User: The target is a STAS domain-containing protein from Streptosporangiaceae, possibly just one domain of it.

Target sequence: MTLRHDSASEPDDATAADVTDAILYADRQLRLTYRPRPGAALIQLIGEVDSTNRPALAETLTRAGHDGDLLLIDLRHLCFVDAGGMRLLAQLCQAGTARVVNVPPYLRRLAELLDLPLCDGAPVVPTAAPIDAPDAG

Starting nanobody: QVQLVESGGGLVQAGGSLRLSCTASGRTFDIFAYAWFRQAPGKEREFLATVIVKNDNPYYMDSVKGRFTISRDKGKNTVYLQMDSLKPEDTAVYYCTAKGLHGDGIQYWGQGTQVTVSS

In silico complex, binder last:
């Protein structure tokens, strides 16, 4: 079974199949999806972030990161973000709980304009996991 | 290879409550999330809530936040949707879904259970 847009005017290059992954948050202009990774959670931001959904975005990302996984925040399909949203992403990066990936060019320019560091290339991910040595319990 | 069976639907008056159950069977080992959707007559299917298997963290659409609660019973492979303060516009077929890691995130669907809220 596949969930798909059947009446959307936008083409499927907006990752319609990826949007049907596990949904963590959705409103009329923003969708967050989730996929687990080893030691990490891959979160896609799809659509637009502004003052109307920024608090919900913050709550959702905080909840997703609480069990110690690094959040890999995929920005490929983030079409718009205001200054408050940029500050939220920068704060999560500075706290070491998130890293951004697939940063679109417009968003890099916005980050430079706002003098906000994005952690899109910085390696803060832990190195190789310890060997698997079970305890006799 | 995963089968989902919903139960607990029915007729309820506005303001009432109902608890839906969804039991998963088969090869459930790589399921990472369960969700509830609904579809009212003549409308598109609507996402309602997700629960993440790893940590049981729930996520809700704003339209149901505070009224609906998603939860799991790990021992029984069962997902619940507790629906409180029901309104006639909640009338729909409710579907349980599960997302697995194999096959690029295969989504499994139950048959659906009817919920009818009378005024």

Where does the nanobody sit?

Expert: It covers target strand residues A22 to A26 and Y34 to P36, helical residues such as T20 and R63, and a loop carrying D67 and D69. Numbering is sequential along each chain rather than by an antibody scheme. Nothing here is measured: the structures are predicted, and a model's score for the interface decides each outcome.

User: What does F32K in the nanobody's CDR1 do?

Expert: It is predicted to weaken binding greatly. F32 rests against target Y34 and P36, whereas the lysine mutant cannot be placed reliably. A flexible, charged chain probably substitutes poorly for a ring on this nonpolar patch.

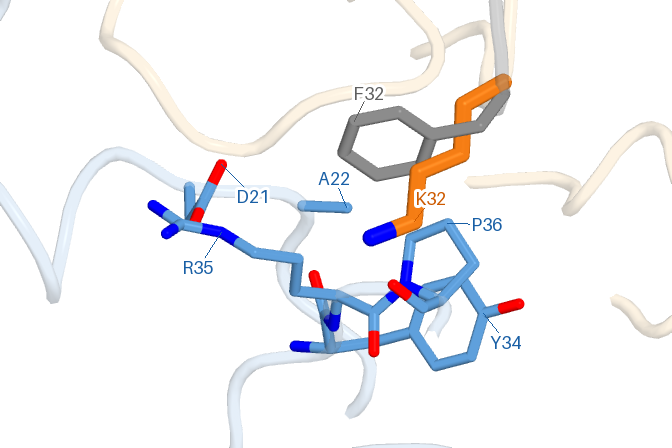
F32K laid onto the earlier pose, with the old side chain gray, the new one orange and target D21, A22, Y34, R35 and P36 blue. Dashes in these pictures mark polar contacts in a single prediction; the text counts only contacts that most of the models share.

User: And I52S in CDR2?

Expert: This mutant badly underperforms in silico. Isoleucine lies against target L24 and Y34; with serine, no dependable binding arrangement emerges. Serine is likely too small and polar to cover those side chains.

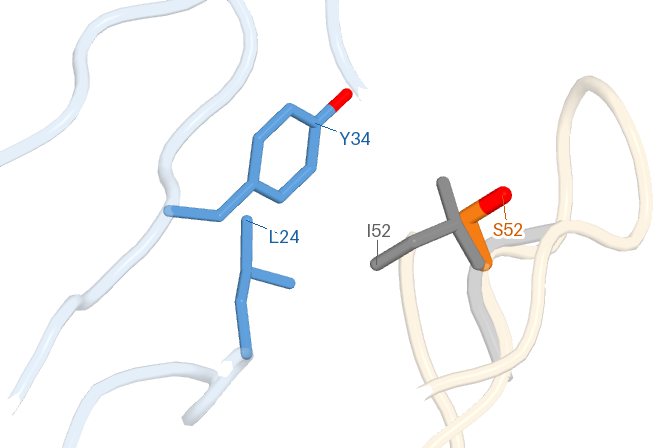
I52S laid onto the earlier pose, beside target L24 and Y34.

User: How does F32Q fare?

Expert: It is far inferior by the score, so the starting design remains the parent sequence. The nanobody's placement becomes uncertain. Glutamine is neutral, which suggests that losing the ring against target Y34 and P36 is costly even without added charge.

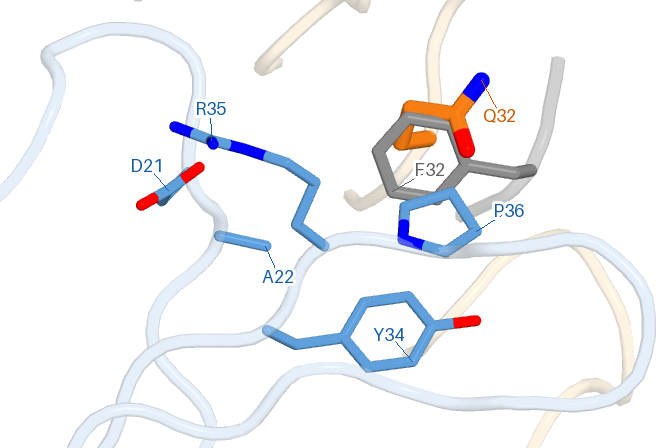
F32Q near target A22, Y34 and P36.

User: What about F32Y?

Expert: It is predicted to strengthen binding and becomes the parent sequence. Tyrosine keeps the contacts with target Y34 and P36, adds A22 and R35, and hydrogen-bonds to the backbones of A22 and Y34. Its ring apparently preserves the packing while its hydroxyl adds a polar anchor.

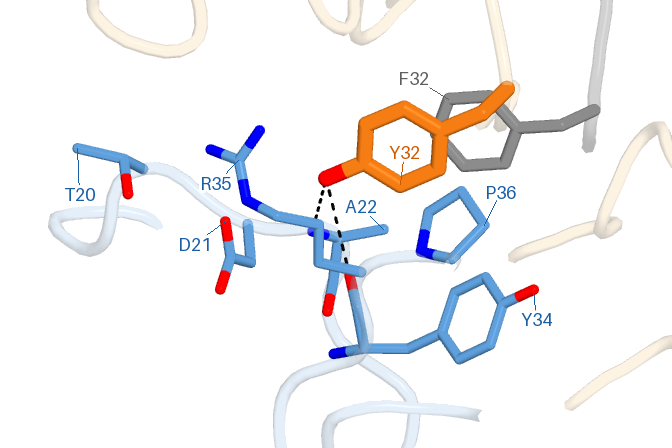
F32Y among target A22, Y34, R35 and P36.

User: What happens with G105I in CDR3?

Expert: The replacement is predicted to be very harmful. Glycine only grazes target T20 and R35, and the mutant has no trustworthy docked position. A branched, nonpolar side chain may fit poorly in this polar spot or distort the loop.

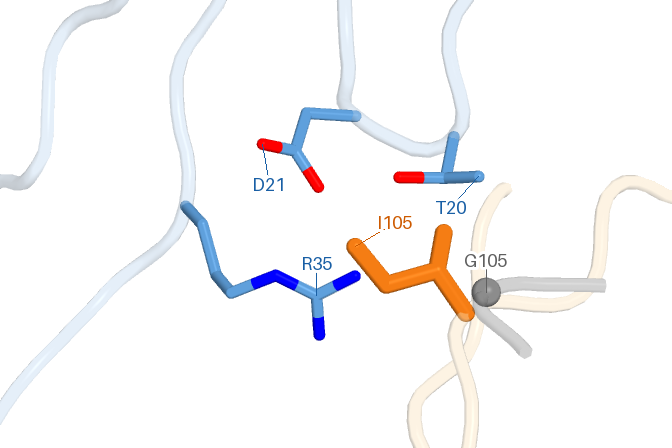
G105I laid onto the earlier pose, near target T20, D21 and R35.

User: And N57R in CDR2?

Expert: It outperforms the parent sequence in silico and is carried forward. In the parent, asparagine just brushes target R63. Arginine lies along R63 and H66, hydrogen-bonds to H66 and forms a salt bridge with D67, plausibly outweighing repulsion from R63. The nanobody also shifts, bringing its D62 against target D27.

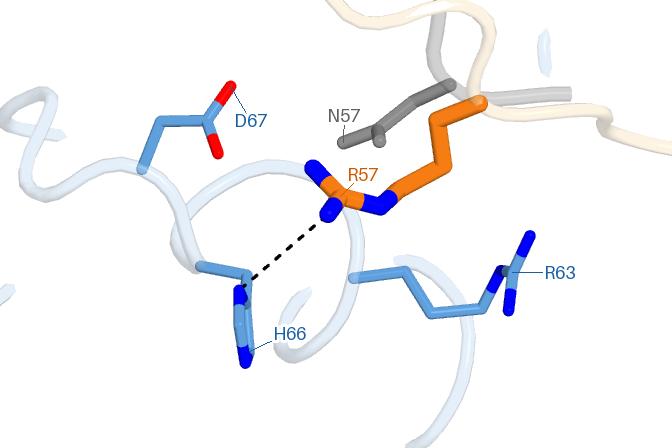
N57R with target R63, H66 and D67.

User: What does reversing that charge with R57E do?

Expert: Predicted binding weakens sharply, so arginine stays. Glutamate forms a salt bridge with target R63 but loses H66 and D67, and the pose moves, separating binder D62 from target D27. Reaching H66 and D67 seems more valuable than matching R63's charge.

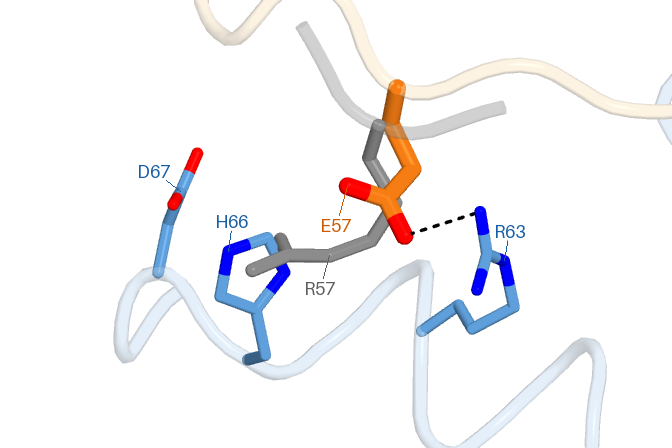
R57E with target R63, H66 and D67.

User: How about K99N in CDR3?

Expert: This mutant is superior by the score and becomes the parent sequence. Both residues hydrogen-bond to the target's T20 backbone, but lysine leans on T20 and D21, while asparagine sits against A22. A short, neutral side chain may fit more neatly. The nanobody also repositions, which could contribute: its M61 meets target A26, and its D62 leaves target Y25, A26 and D27.

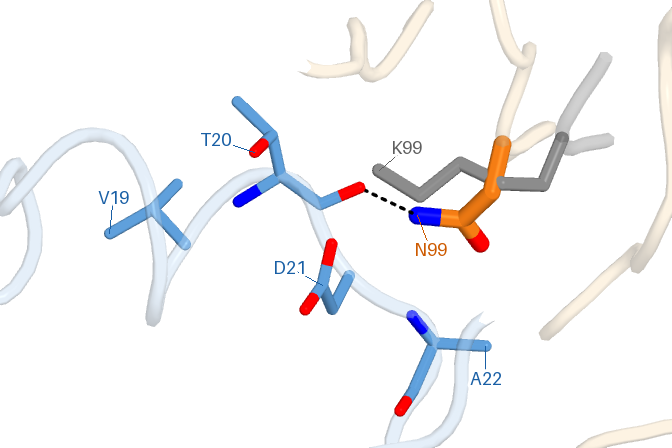
K99N beside target T20, D21 and A22.

User: What does Q107Y in the same loop change?

Expert: It is predicted to be harmless but no real help, and is not kept. Glutamine skims target V19 and T20. After a shift in pose, tyrosine skims D18, V19 and D21 to I23, so neither appears to supply much grip.

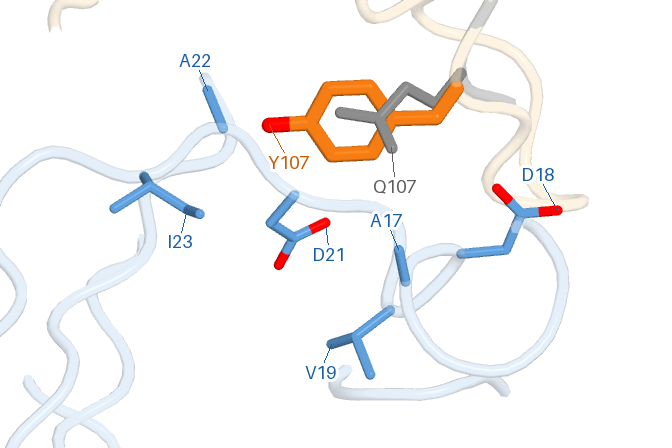
Q107Y near target D18, V19 and D21 to I23, with the old binder laid onto the new pose.

User: And D104E, also in CDR3?

Expert: It comes out about level in silico, leaving the parent sequence unchanged. This position hydrogen-bonds to target R35 through its own backbone, and the longer side chain preserves that bond.

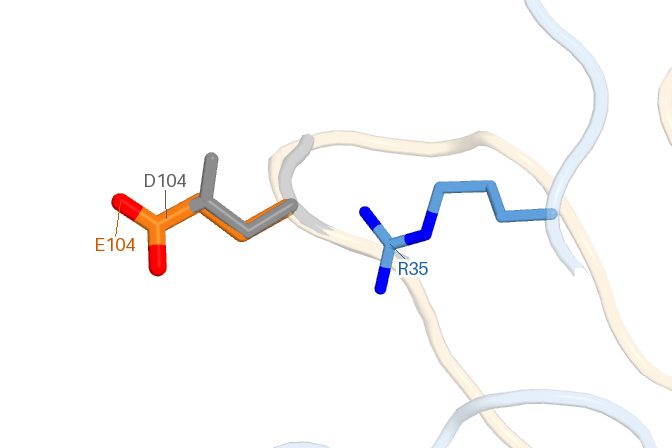
D104E beside target R35, with the old binder laid onto the new pose.

User: What about D104Y?

Expert: By the score, little changes, and aspartate stays. The backbone bond to target R35 survives the exchange of an acid for an aromatic ring, suggesting that the side chain matters little here.

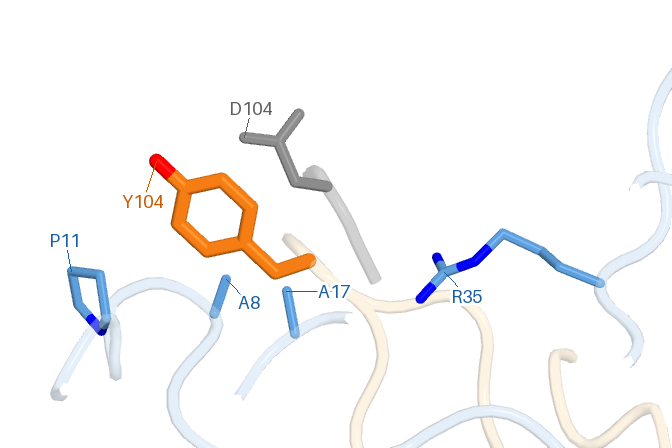
D104Y with target A8, P11, A17 and R35.

User: How does T50I in CDR2 do?

Expert: It underperforms in silico and is dropped. Threonine hydrogen-bonds to the target's I23 backbone. Isoleucine gives that up for contact with A22, I23 and L24, while binder F47 gains target L24 and binder M61 gains target Y25. The extra packing apparently cannot repay the loss of a polar partner for the strand.

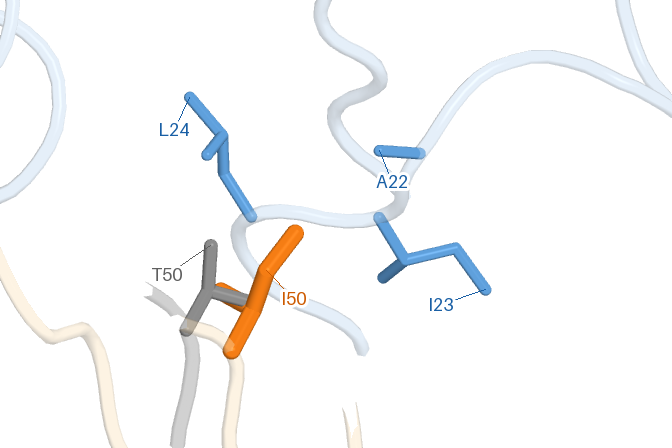
T50I against target A22, I23 and L24.

User: And Y59S in that loop?

Expert: It is predicted to weaken binding, so tyrosine remains. The ring spans target L24, T60 and R63. In a shifted pose, serine touches L24 and hydrogen-bonds to its backbone, but is probably too short to link strand and helix.

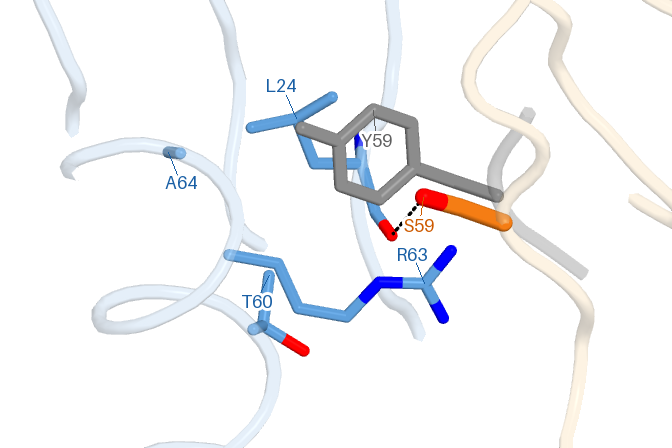
Y59S with target L24, T60, R63 and A64.

User: What does G105D in CDR3 do?

Expert: It roughly ties with the parent sequence by the score and is not adopted. Where glycine hardly meets the target, aspartate forms a salt bridge with R35 and bonds through its backbone to T20. The pose shifts and binder Q107 settles against T20, but binder D104 loses its bond to R35, so gains and losses may cancel. Given G105I, the kind of side chain seems to matter more than having one.

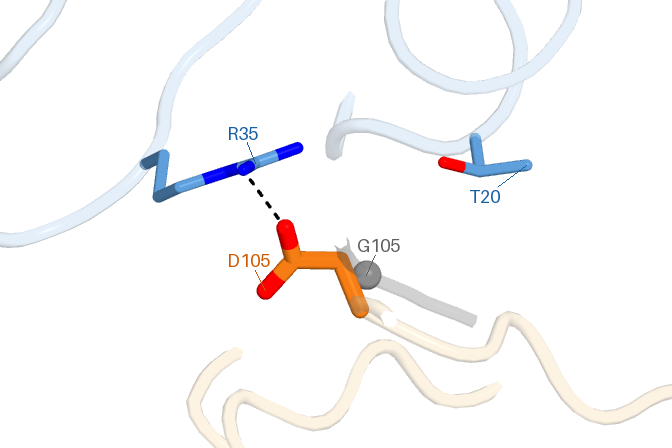
G105D beside target T20 and R35.

User: What about N99E?

Expert: It is predicted to be strongly harmful. Asparagine's hydrogen bond to the target's T20 backbone disappears, the nanobody moves, and glutamate lies against D21 and A22. Lysine and asparagine both make that bond, so its loss is a likely cause, along with placing an acid beside D21.

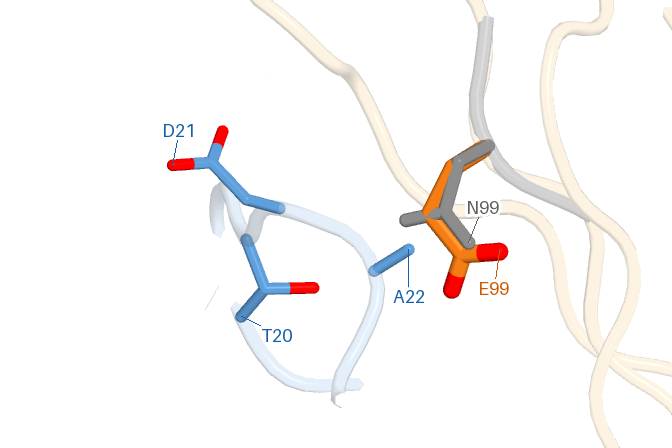
N99E near target T20, D21 and A22, with the old binder laid onto the new pose.

User: Which design is best overall?

Expert: The one carrying F32Y, N57R and K99N. It far outperforms the start in silico, and its interface is confidently predicted.

Its sequence: QVQLVESGGGLVQAGGSLRLSCTASGRTFDIYAYAWFRQAPGKEREFLATVIVKNDRPYYMDSVKGRFTISRDKGKNTVYLQMDSLKPEDTAVYYCTANGLHGDGIQYWGQGTQVTVSS

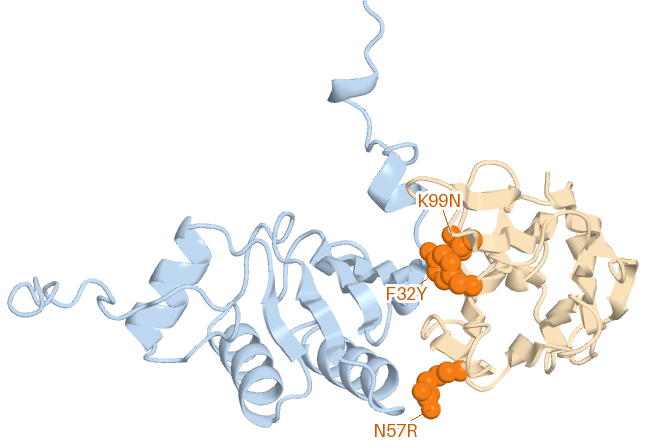
The whole final complex, with the target pale blue, the binder pale orange and the side chains from F32Y, N57R and K99N as orange spheres.

User: So what does this target want from a binder?

Expert: The predictions favor aromatic and nonpolar cover for the strands, secured by hydrogen bonds to the target's backbone. On the binder, that means tyrosine at 32 against target Y34 and P36, a nonpolar side chain at 52, and a ring at 59 spanning strand and helix. They also favor compact polar residues, threonine at 50 and asparagine at 99, for the backbones of target I23 and T20, and a long, positive arginine at 57 reaching target H66 and D67.

Binder F37 and F47 touch target I23, and binder K54 and K65 pair with target D69 and E59 respectively, though no mutant tests them. Positions 104 and 107 tolerate the replacements tried, and 105 accepts glycine or aspartate. The predictions argue against losing the ring at 32, shrinking 52 or 59 to serine, putting glutamate at 57 or 99, and putting isoleucine at 50 or 105.